Interviewer: The target is an alpha/beta hydrolase from Nocardia: MLALAAATSYTGADDRPDFAAPIYPPTWHEYRVPADAPPLFLCFAAEDPGDGVLEGNLALHRAWRAADAPVELHAYERGGHGFAERAMGLPCDTWMDRYLDWVRMHGF

The starting nanobody, with both chains numbered sequentially, is: QVQLVESGGGLVQPGGSLRLSCAASGITSGLPIMGWYRQAPGKQRELVARSIFGRLTKYADSVKGRFTISRDNDKSTVYLQMNSLKPEDTAVYYCNIQPFDSSTGTFRSSWGQGTQVTVSS

This is the structural model for those sequences.
Amino acid sequence: MLALAAATSYTGADDRPDFAAPIYPPTWHEYRVPADAPPLFLCFAAEDPGDGVLEGNLALHRAWRAADAPVELHAYERGGHGFAERAMGLPCDTWMDRYLDWVRMHGF
Amino acid sequence: QVQLVESGGGLVQPGGSLRLSCAASGITSGLPIMGWYRQAPGKQRELVARSIFGRLTKYADSVKGRFTISRDNDKSTVYLQMNSLKPEDTAVYYCNIQPFDSSTGTFRSSWGQGTQVTVSS
Repeated sequence: MLALAAATSYTGADDRPDFAAPIYPPTWHEYRVPADAPPLFLCFAAEDPGDGVLEGNLALHRAWRAADAPVELHAYERGGHGFAERAMGLPCDTWMDRYLDWVRMHGF
Repeated sequence: QVQLVESGGGLVQPGGSLRLSCAASGITSGLPIMGWYRQAPGKQRELVARSIFGRLTKYADSVKGRFTISRDNDKSTVYLQMNSLKPEDTAVYYCNIQPFDSSTGTFRSSWGQGTQVTVSS
């Protein structure tokens, strides 16, 4: 959750991340989305059994959208929690390509 | 914990070259986001160059064509080759590395202490 905390808890330009990319972030607490929230990239597997992963990622996307802040979401059907640790032979294996596409689109 | 040590700064004449190094320790997994930032007196820190997973590179407009970010995978070291240096390049240069922890799905930013680059005749 540290990338997400950095995106919501910064105090000025020097500690505001240029963008944030929590991957399958678990658990939800209420977030205050800053008015100048950095662009956010999210991805998770819908079958992730982790408490708060499915609902939390959907809520994060809604919160960023509601603040009119840039956000991208990839909800893969399968992969389970931690799918980035290893190749699974599934569409979620491409998450890094999607992340790089998003970075390229923004010019980060 | 990731620890970063920058080196290679110094005093150089306009038109000269320097190569900055950032040696990283404590990296356990993942392809990092690596970058160089600089801060001149009285100015905000600015991005100089960023490399993401070794697959995507961005340079500040003011340094394009003169600076090159690179990586030595075997030594966990990121470099900034700075050519055709100008007085405007005078700043403290900071290394930033954001390793990916696949078990938590997070990028954790780590900063070096900085190395001074001074371009003057």

All structures and outcomes here are computed predictions, not measurements.

Take binder replacements L56→H/F107→M. L56 rests against target V103 and R104, and F107 against target A21. Do they cost us anything in binding?

Designer: No, predicted binding improves, and this becomes the parent sequence. The pose shifts: H56 keeps target V103 and hydrogen-bonds to the target's F108 backbone, while M107 only grazes target A6. That bond may outweigh some lost packing, but neither replacement is isolated.

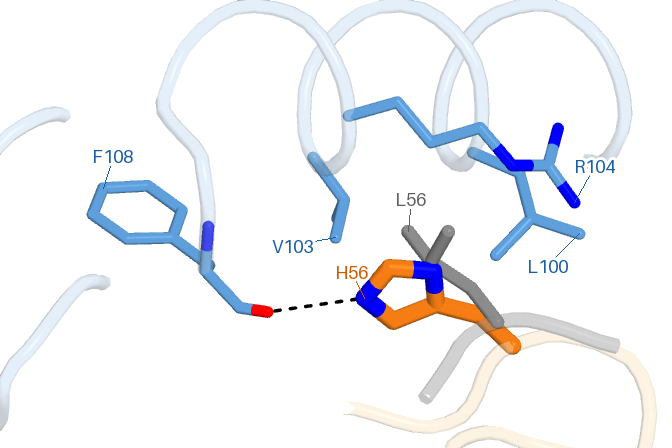
L56→H near target V103, R104 and F108, with the old side chain gray, the new orange and the target blue. Each close-up shows one of several predicted models, with close polar atoms joined by dashes; some don't hold up in repeat predictions, and the text doesn't count them.

Interviewer: Binder R108 forms a salt bridge with target D15. Would R108→E be a step backward?

Designer: No, a predicted step forward, and we keep it. E108 lies against target L2 as the pose shifts again. Binder F53, F100 and S102 pick up target W95, A84 and E85, respectively, so better seating probably repays the lost bridge.

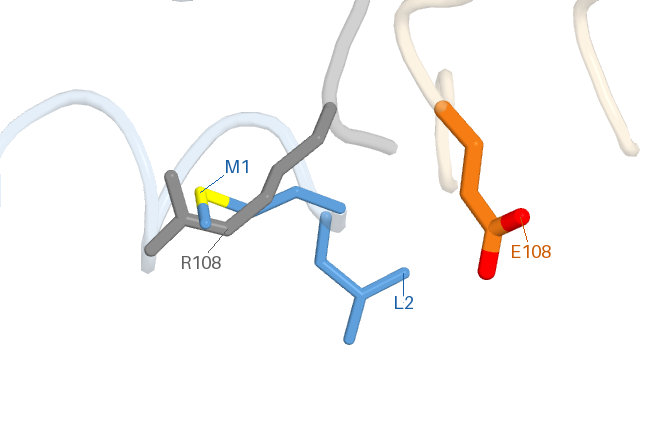
R108→E near target M1 and L2, with the old binder laid onto the new pose.

Interviewer: Binder T104 skims target I23, Y24, P26 and H81, M107 shares a backbone hydrogen bond with target A3, and E108 touches target L2. Is T104→S/M107→F/E108→Y an upgrade?

Designer: No, a sideways move in the predictions, so the parent sequence stays. Those contacts persist and F107 adds target A21, while binder F100 trades target W95 for E85. The gains and losses may cancel.

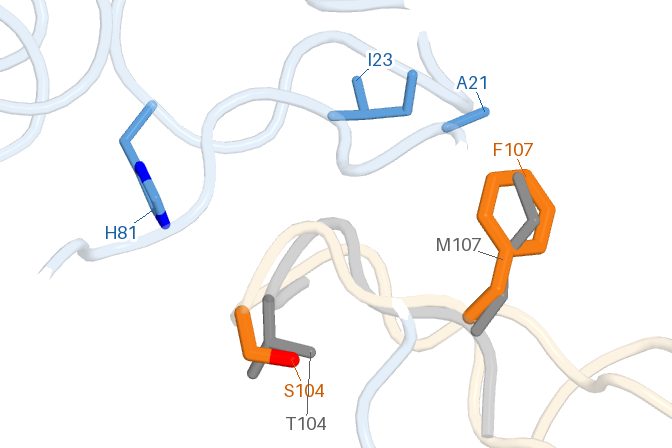
M107→F and T104→S near target A21, I23 and H81.

Interviewer: Binder R50 and R55 form salt bridges with target D18 and D97, and F100 nestles among target I23, A84 and W95. Is binding lost with R50→M/R55→I/F100→V?

Designer: Yes, predicted binding declines sharply, and no reliable pose emerges. Removing two charge pairs and an aromatic ring plausibly strips away important anchors, though we can't divide the blame.

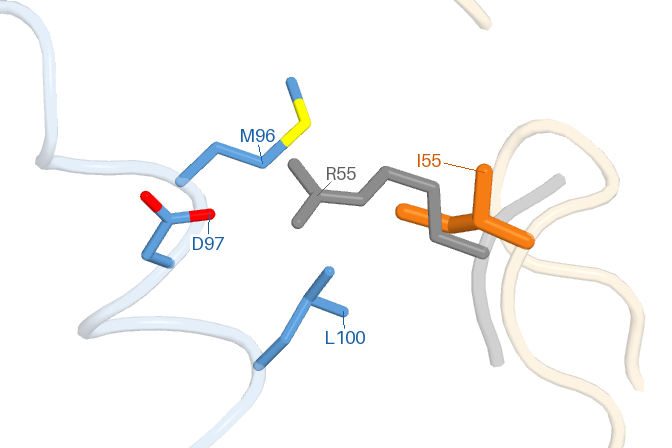
R55→I near target M96, D97 and L100, with the variant laid onto the earlier pose.

Interviewer: Binder F53 sits against target W95, M96 and Y99, and G105 bonds backbone to backbone with target I23. Does F53→Y/G105→D cost us anything?

Designer: Yes, a great deal of predicted binding, and the binder can't be placed with confidence. The hydroxyl may suit that hydrophobic patch poorly, or aspartate may crowd the close backbone approach that glycine allows.

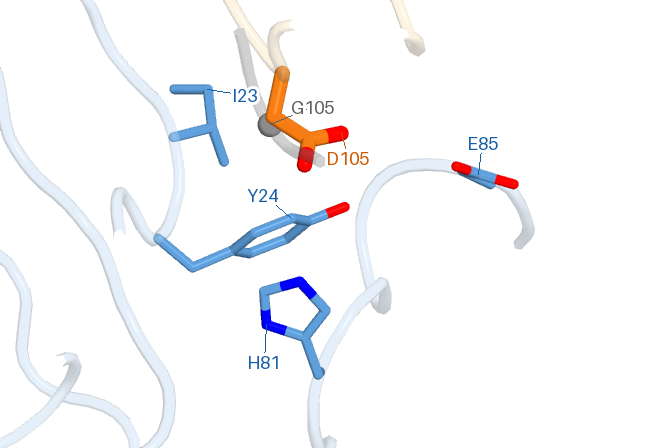
G105→D near target I23, Y24, H81 and E85.

Interviewer: Binder H56 holds target V103 and F108. S102 touches target A84 and E85, and its backbone bonds to target Y24. Would H56→N/S102→Q be a step backward?

Designer: Yes, modelled binding worsens greatly, with no trustworthy pose to inspect. Asparagine might not reproduce histidine's packing, or glutamine might be too long for its spot.

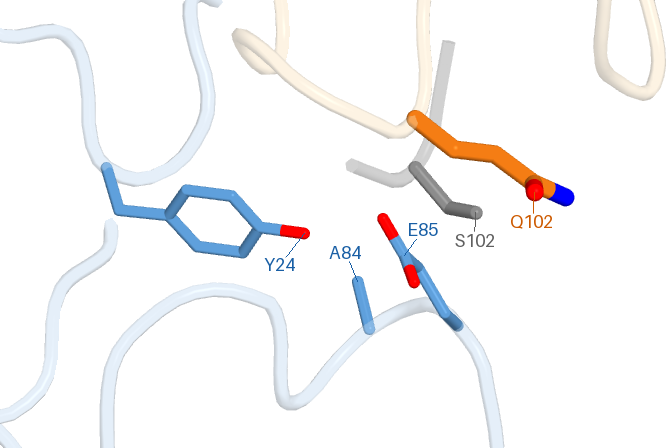
S102→Q near target Y24, A84 and E85.

Interviewer: Binder L31, in CDR1, has no consistent target contact. Is L31→T an upgrade over the parent sequence?

Designer: No, it's a predicted sideways move and isn't kept. Threonine finds no steady partner either, which is probably why little changes.

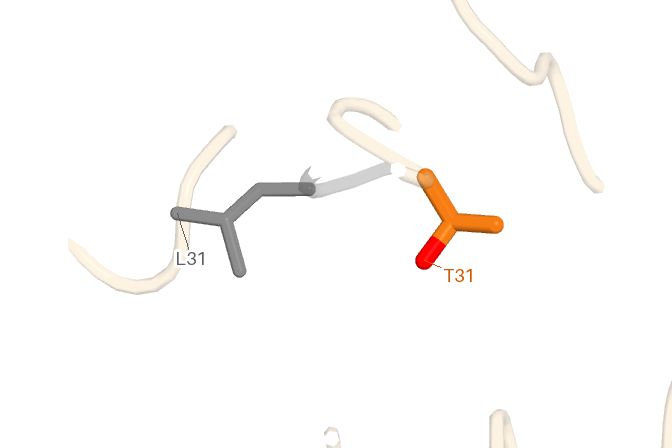
L31→T, with no target residue close enough to draw.

Interviewer: Next is P32→S/S102→A/S103→R. P32 has no steady contact, S102 meets target Y24, A84 and E85, and S103's backbone bonds to target H81. Is binding lost?

Designer: No, the prediction is a gain, and all three carry forward. A102 preserves serine's contacts, suggesting the hydroxyl is dispensable. R103 keeps the backbone bond and adds packing against target E85, where a positive charge may be welcome. S32 stays unengaged, but binder L31 now reaches target M96. Any of the three could contribute.

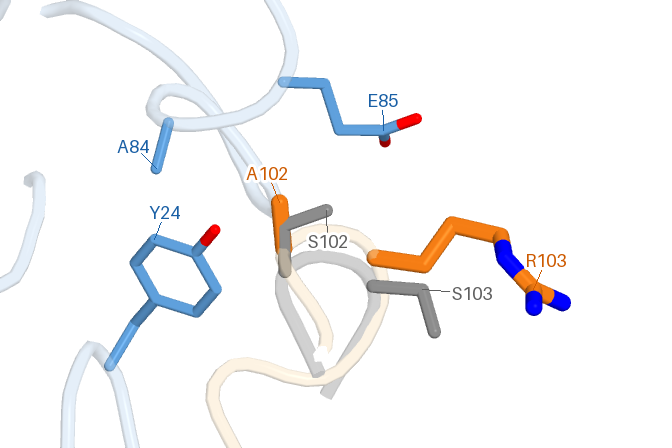
S102→A and S103→R near target Y24, A84 and E85.

Interviewer: Binder A102 lies against target A84 and E85, T106 against target L2, and E108 against target M1. Does A102→F/T106→L/E108→W cost us binding?

Designer: Yes, the predicted loss is large. F102 adds target W95, and W108 adds target A6 and D15, but binder F53, F100 and R103 let go of target W95, A84 and E85, respectively. The extra bulk seems to displace established contacts.

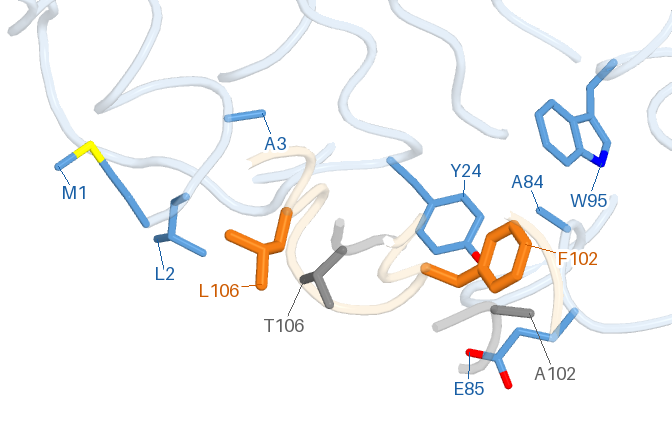
A102→F and T106→L near target L2, A84, E85 and W95.

Interviewer: Binder T104 only brushes target I23, Y24 and H81, while T106 leans on target L2. Would T104→S/T106→S be a step backward?

Designer: No, a computed step forward, and both join the parent sequence. The serines touch those same residues lightly, and binder M107 gains target I23. Shedding two methyl groups may let CDR3 settle more comfortably.

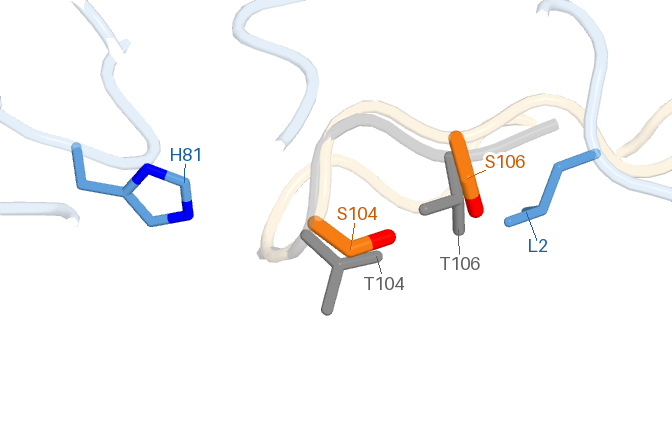
T104→S and T106→S near target L2 and H81.

Interviewer: Binder I33 grazes target Y99, and S104 has those light contacts. Is I33→F/S104→G an upgrade?

Designer: No, a large predicted downgrade. Neither new residue steadily meets the target, and binder A102, M107 and E108 lose target A84, I23 and M1, respectively. Glycine may loosen the loop, or phenylalanine may push it aside.

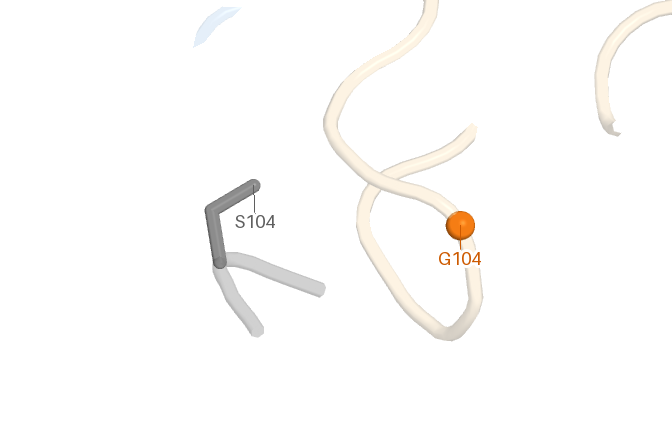
S104→G, with the old binder laid onto the new pose and no target residue close enough to draw.

Interviewer: Is binding lost with S104→R alone, replacing the serine that skims target I23, Y24 and H81?

Designer: Yes, predicted binding declines. The arginine reaches target L2, and some other contacts appear, but binder F100 loses target W95, A102 loses target A84, and R55 loses its bond to target R104. The longer reach probably shifts the loop unfavorably.

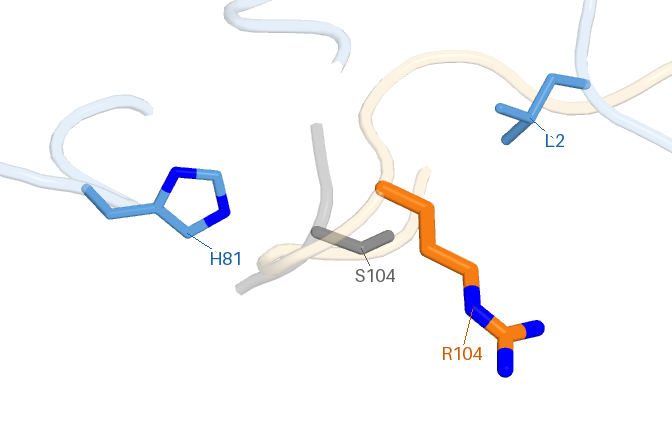
S104→R near target L2 and H81.

Interviewer: Binder I52 contacts target Y99, L100 and V103. R55 bridges to target D97 and bonds through its backbone to target R104, while E108 touches target M1 and L2. Does I52→L/R55→K/E108→Q cost us anything?

Designer: Yes, expected binding falls steeply. L52 loses target Y99, and K55 keeps its packing but neither polar link. New backbone bonds, including Q108 to target M1, apparently don't compensate. Even conservative replacements change geometry, and lysine may lack the reach needed here.

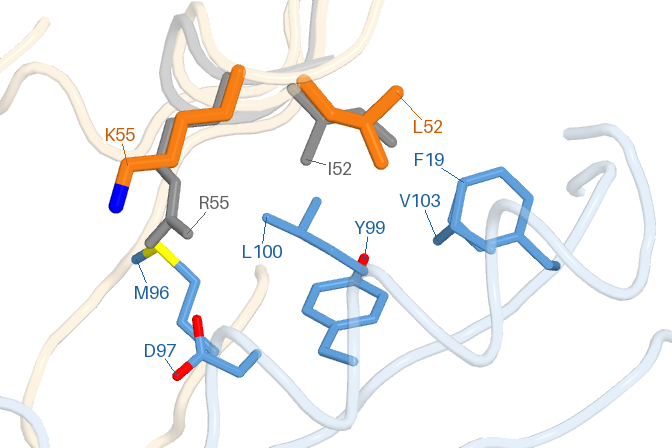
R55→K and I52→L near target D97, Y99, L100 and V103.

Interviewer: Binder F53 covers target W95, M96 and Y99, while S104 sits lightly by target H81. Would F53→R/S104→E be a step backward?

Designer: Yes, a long one in the predictions. R53 retains only target M96, E104 makes just glancing contacts, and binder G105 loses its bond to target I23. Charge on the hydrophobic patch is a likely problem, though the larger residue at 104 may hurt too.

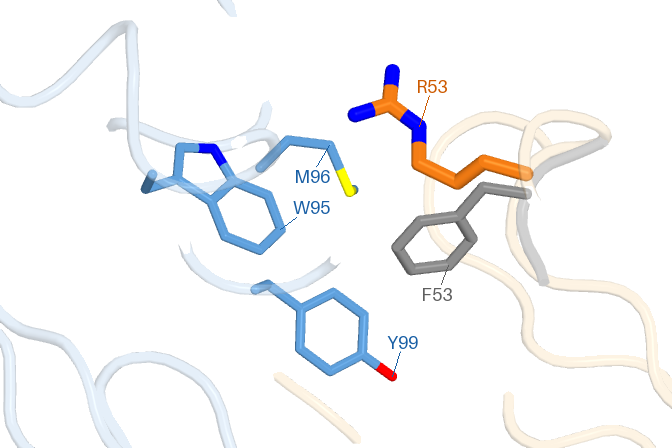
F53→R near target W95, M96 and Y99.

Interviewer: Binder F100 fits among target I23, A84 and W95, and G105 has its backbone bond to target I23. Is F100→Y/G105→W an upgrade?

Designer: No, a severe modelled downgrade. Y100 merely grazes target A84, and W105 lies against target P22 and I23 without the backbone bond. Both sites may be too snug for additions.

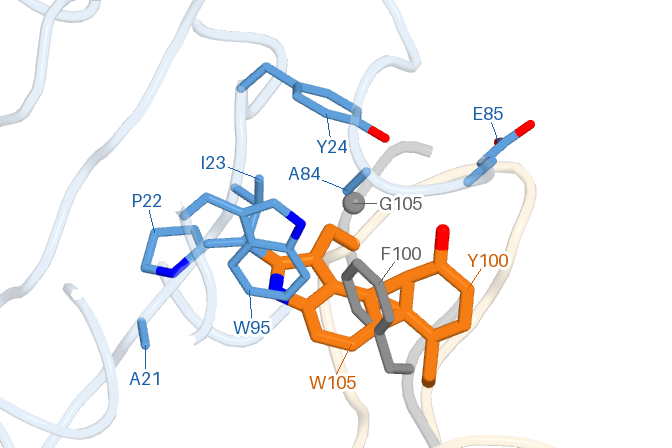
G105→W and F100→Y near target P22, I23, A84 and W95.

Interviewer: Binder H56 engages target V103 and F108, while S109 hardly reaches target M1. Is binding lost with H56→S/S109→M?

Designer: Yes, predicted binding drops heavily. M109 gains a backbone bond to target M1, but S56 loses histidine's hydrogen bond and firm packing, and binder I52 and R55 each shed a contact. Serine may be too short to support this edge of CDR2.

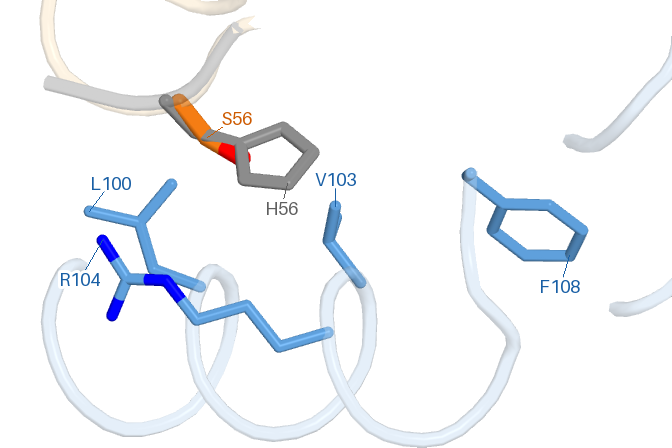
H56→S near target L100, V103, R104 and F108.

Interviewer: Back to binder S104 and its faint contact with target I23, Y24 and H81. Does S104→L cost us anything?

Designer: Yes, computed binding weakens. Leucine reaches target L2 and W28, and binder L31 gains contacts, yet F100 loses target W95 and A102 loses target A84 and E85. Arginine causes similar losses, which points to size more than charge.

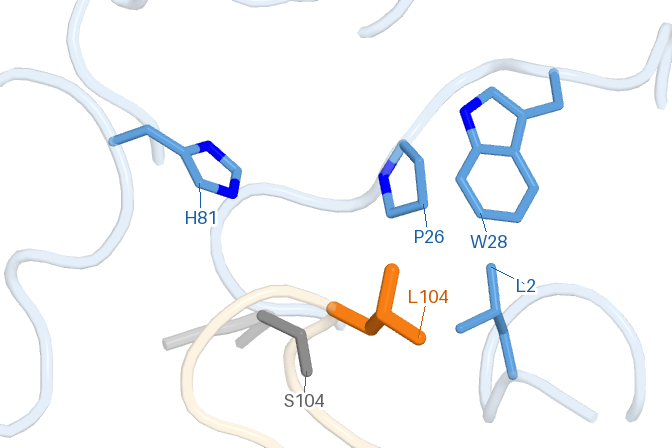
S104→L near target L2, P26, W28 and H81.

Interviewer: Binder I52 and F53 together cover target W95, M96, Y99, L100 and V103. Would I52→V/F53→E be a step backward?

Designer: Yes, predicted binding is far worse. V52 no longer reaches target V103, and E53 keeps only target M96. A shorter side chain and a carboxylate probably cover this hydrophobic helix face poorly.

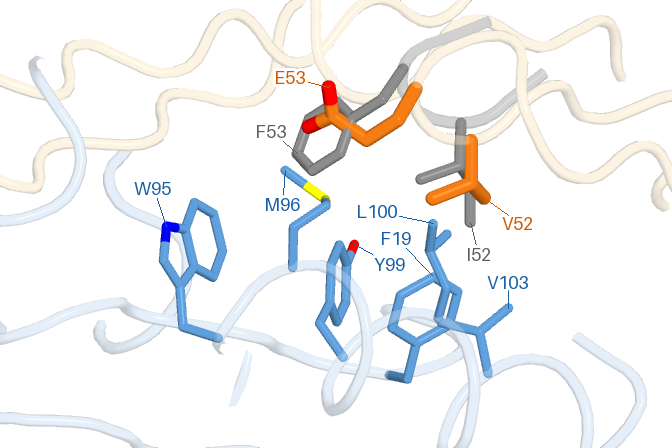
I52→V and F53→E near target W95, M96, Y99 and V103.

Interviewer: Binder F53 meets target W95, M96 and Y99, while R55 lies across target M96 and L100 and pairs with target D97. Is F53→W/R55→Y an upgrade?

Designer: No, a major predicted downgrade. W53 keeps its partners and adds target L100, but Y55 loses target M96 and the salt bridge. That bridge is the likelier explanation, although tryptophan's bulk could contribute.

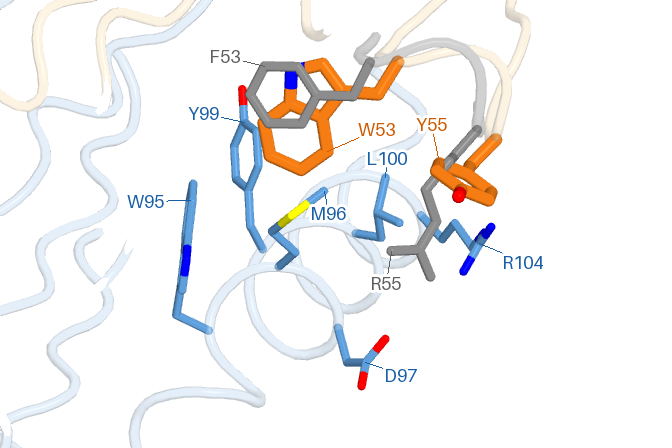
F53→W and R55→Y near target W95, M96, D97 and L100.

Interviewer: Which design comes out best overall?

Designer: The one carrying P32→S/L56→H/S102→A/S103→R/T104→S/T106→S/F107→M/R108→E. It has a confidently modelled interface and is predicted to bind far better than the start.

Its sequence is: QVQLVESGGGLVQPGGSLRLSCAASGITSGLSIMGWYRQAPGKQRELVARSIFGRHTKYADSVKGRFTISRDNDKSTVYLQMNSLKPEDTAVYYCNIQPFDARSGSMESSWGQGTQVTVSS

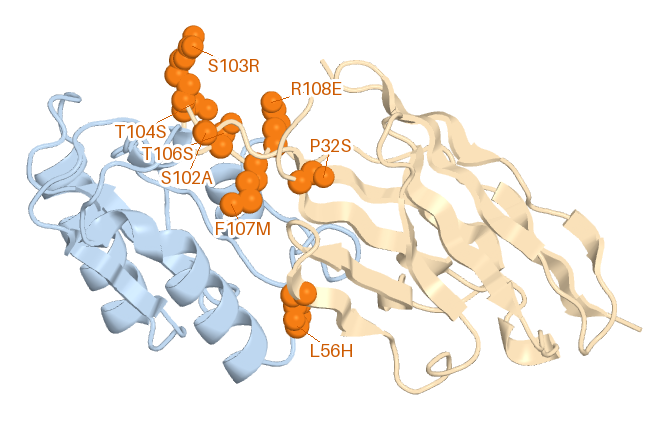
The final complex, with the target pale blue, the binder pale orange and side chains that differ from the start as orange spheres.

Interviewer: So what does this target want from a binder?

Designer: In CDR2, the predictions favor hydrophobic I52 and F53 against the target helix running from W95 to V103. Around them, binder R50 and R55 pair with target D18 and D97, while binder H56 and K58 bond to the backbone of target F108 and G107.

In CDR3, they favor phenylalanine at 100, among target I23, A84 and W95, followed by mostly small side chains: alanine at 102, serine at 104 and 106, and glycine at 105. The backbones of binder 102, 103 and 105 bond to target Y24, H81 and I23. Longer side chains fit in places, with R103 beside target E85, M107 on target A21 and I23, and glutamate preferred over arginine at 108, by target M1 and L2.

They disfavor added polarity at binder 53 or 100, giving up R55 or H56, and bulk at 102, 104 or 105. Of those warnings, only the one for 104 rests on single replacements. Throughout, extra contacts tend not to help predicted binding when they unseat these central ones.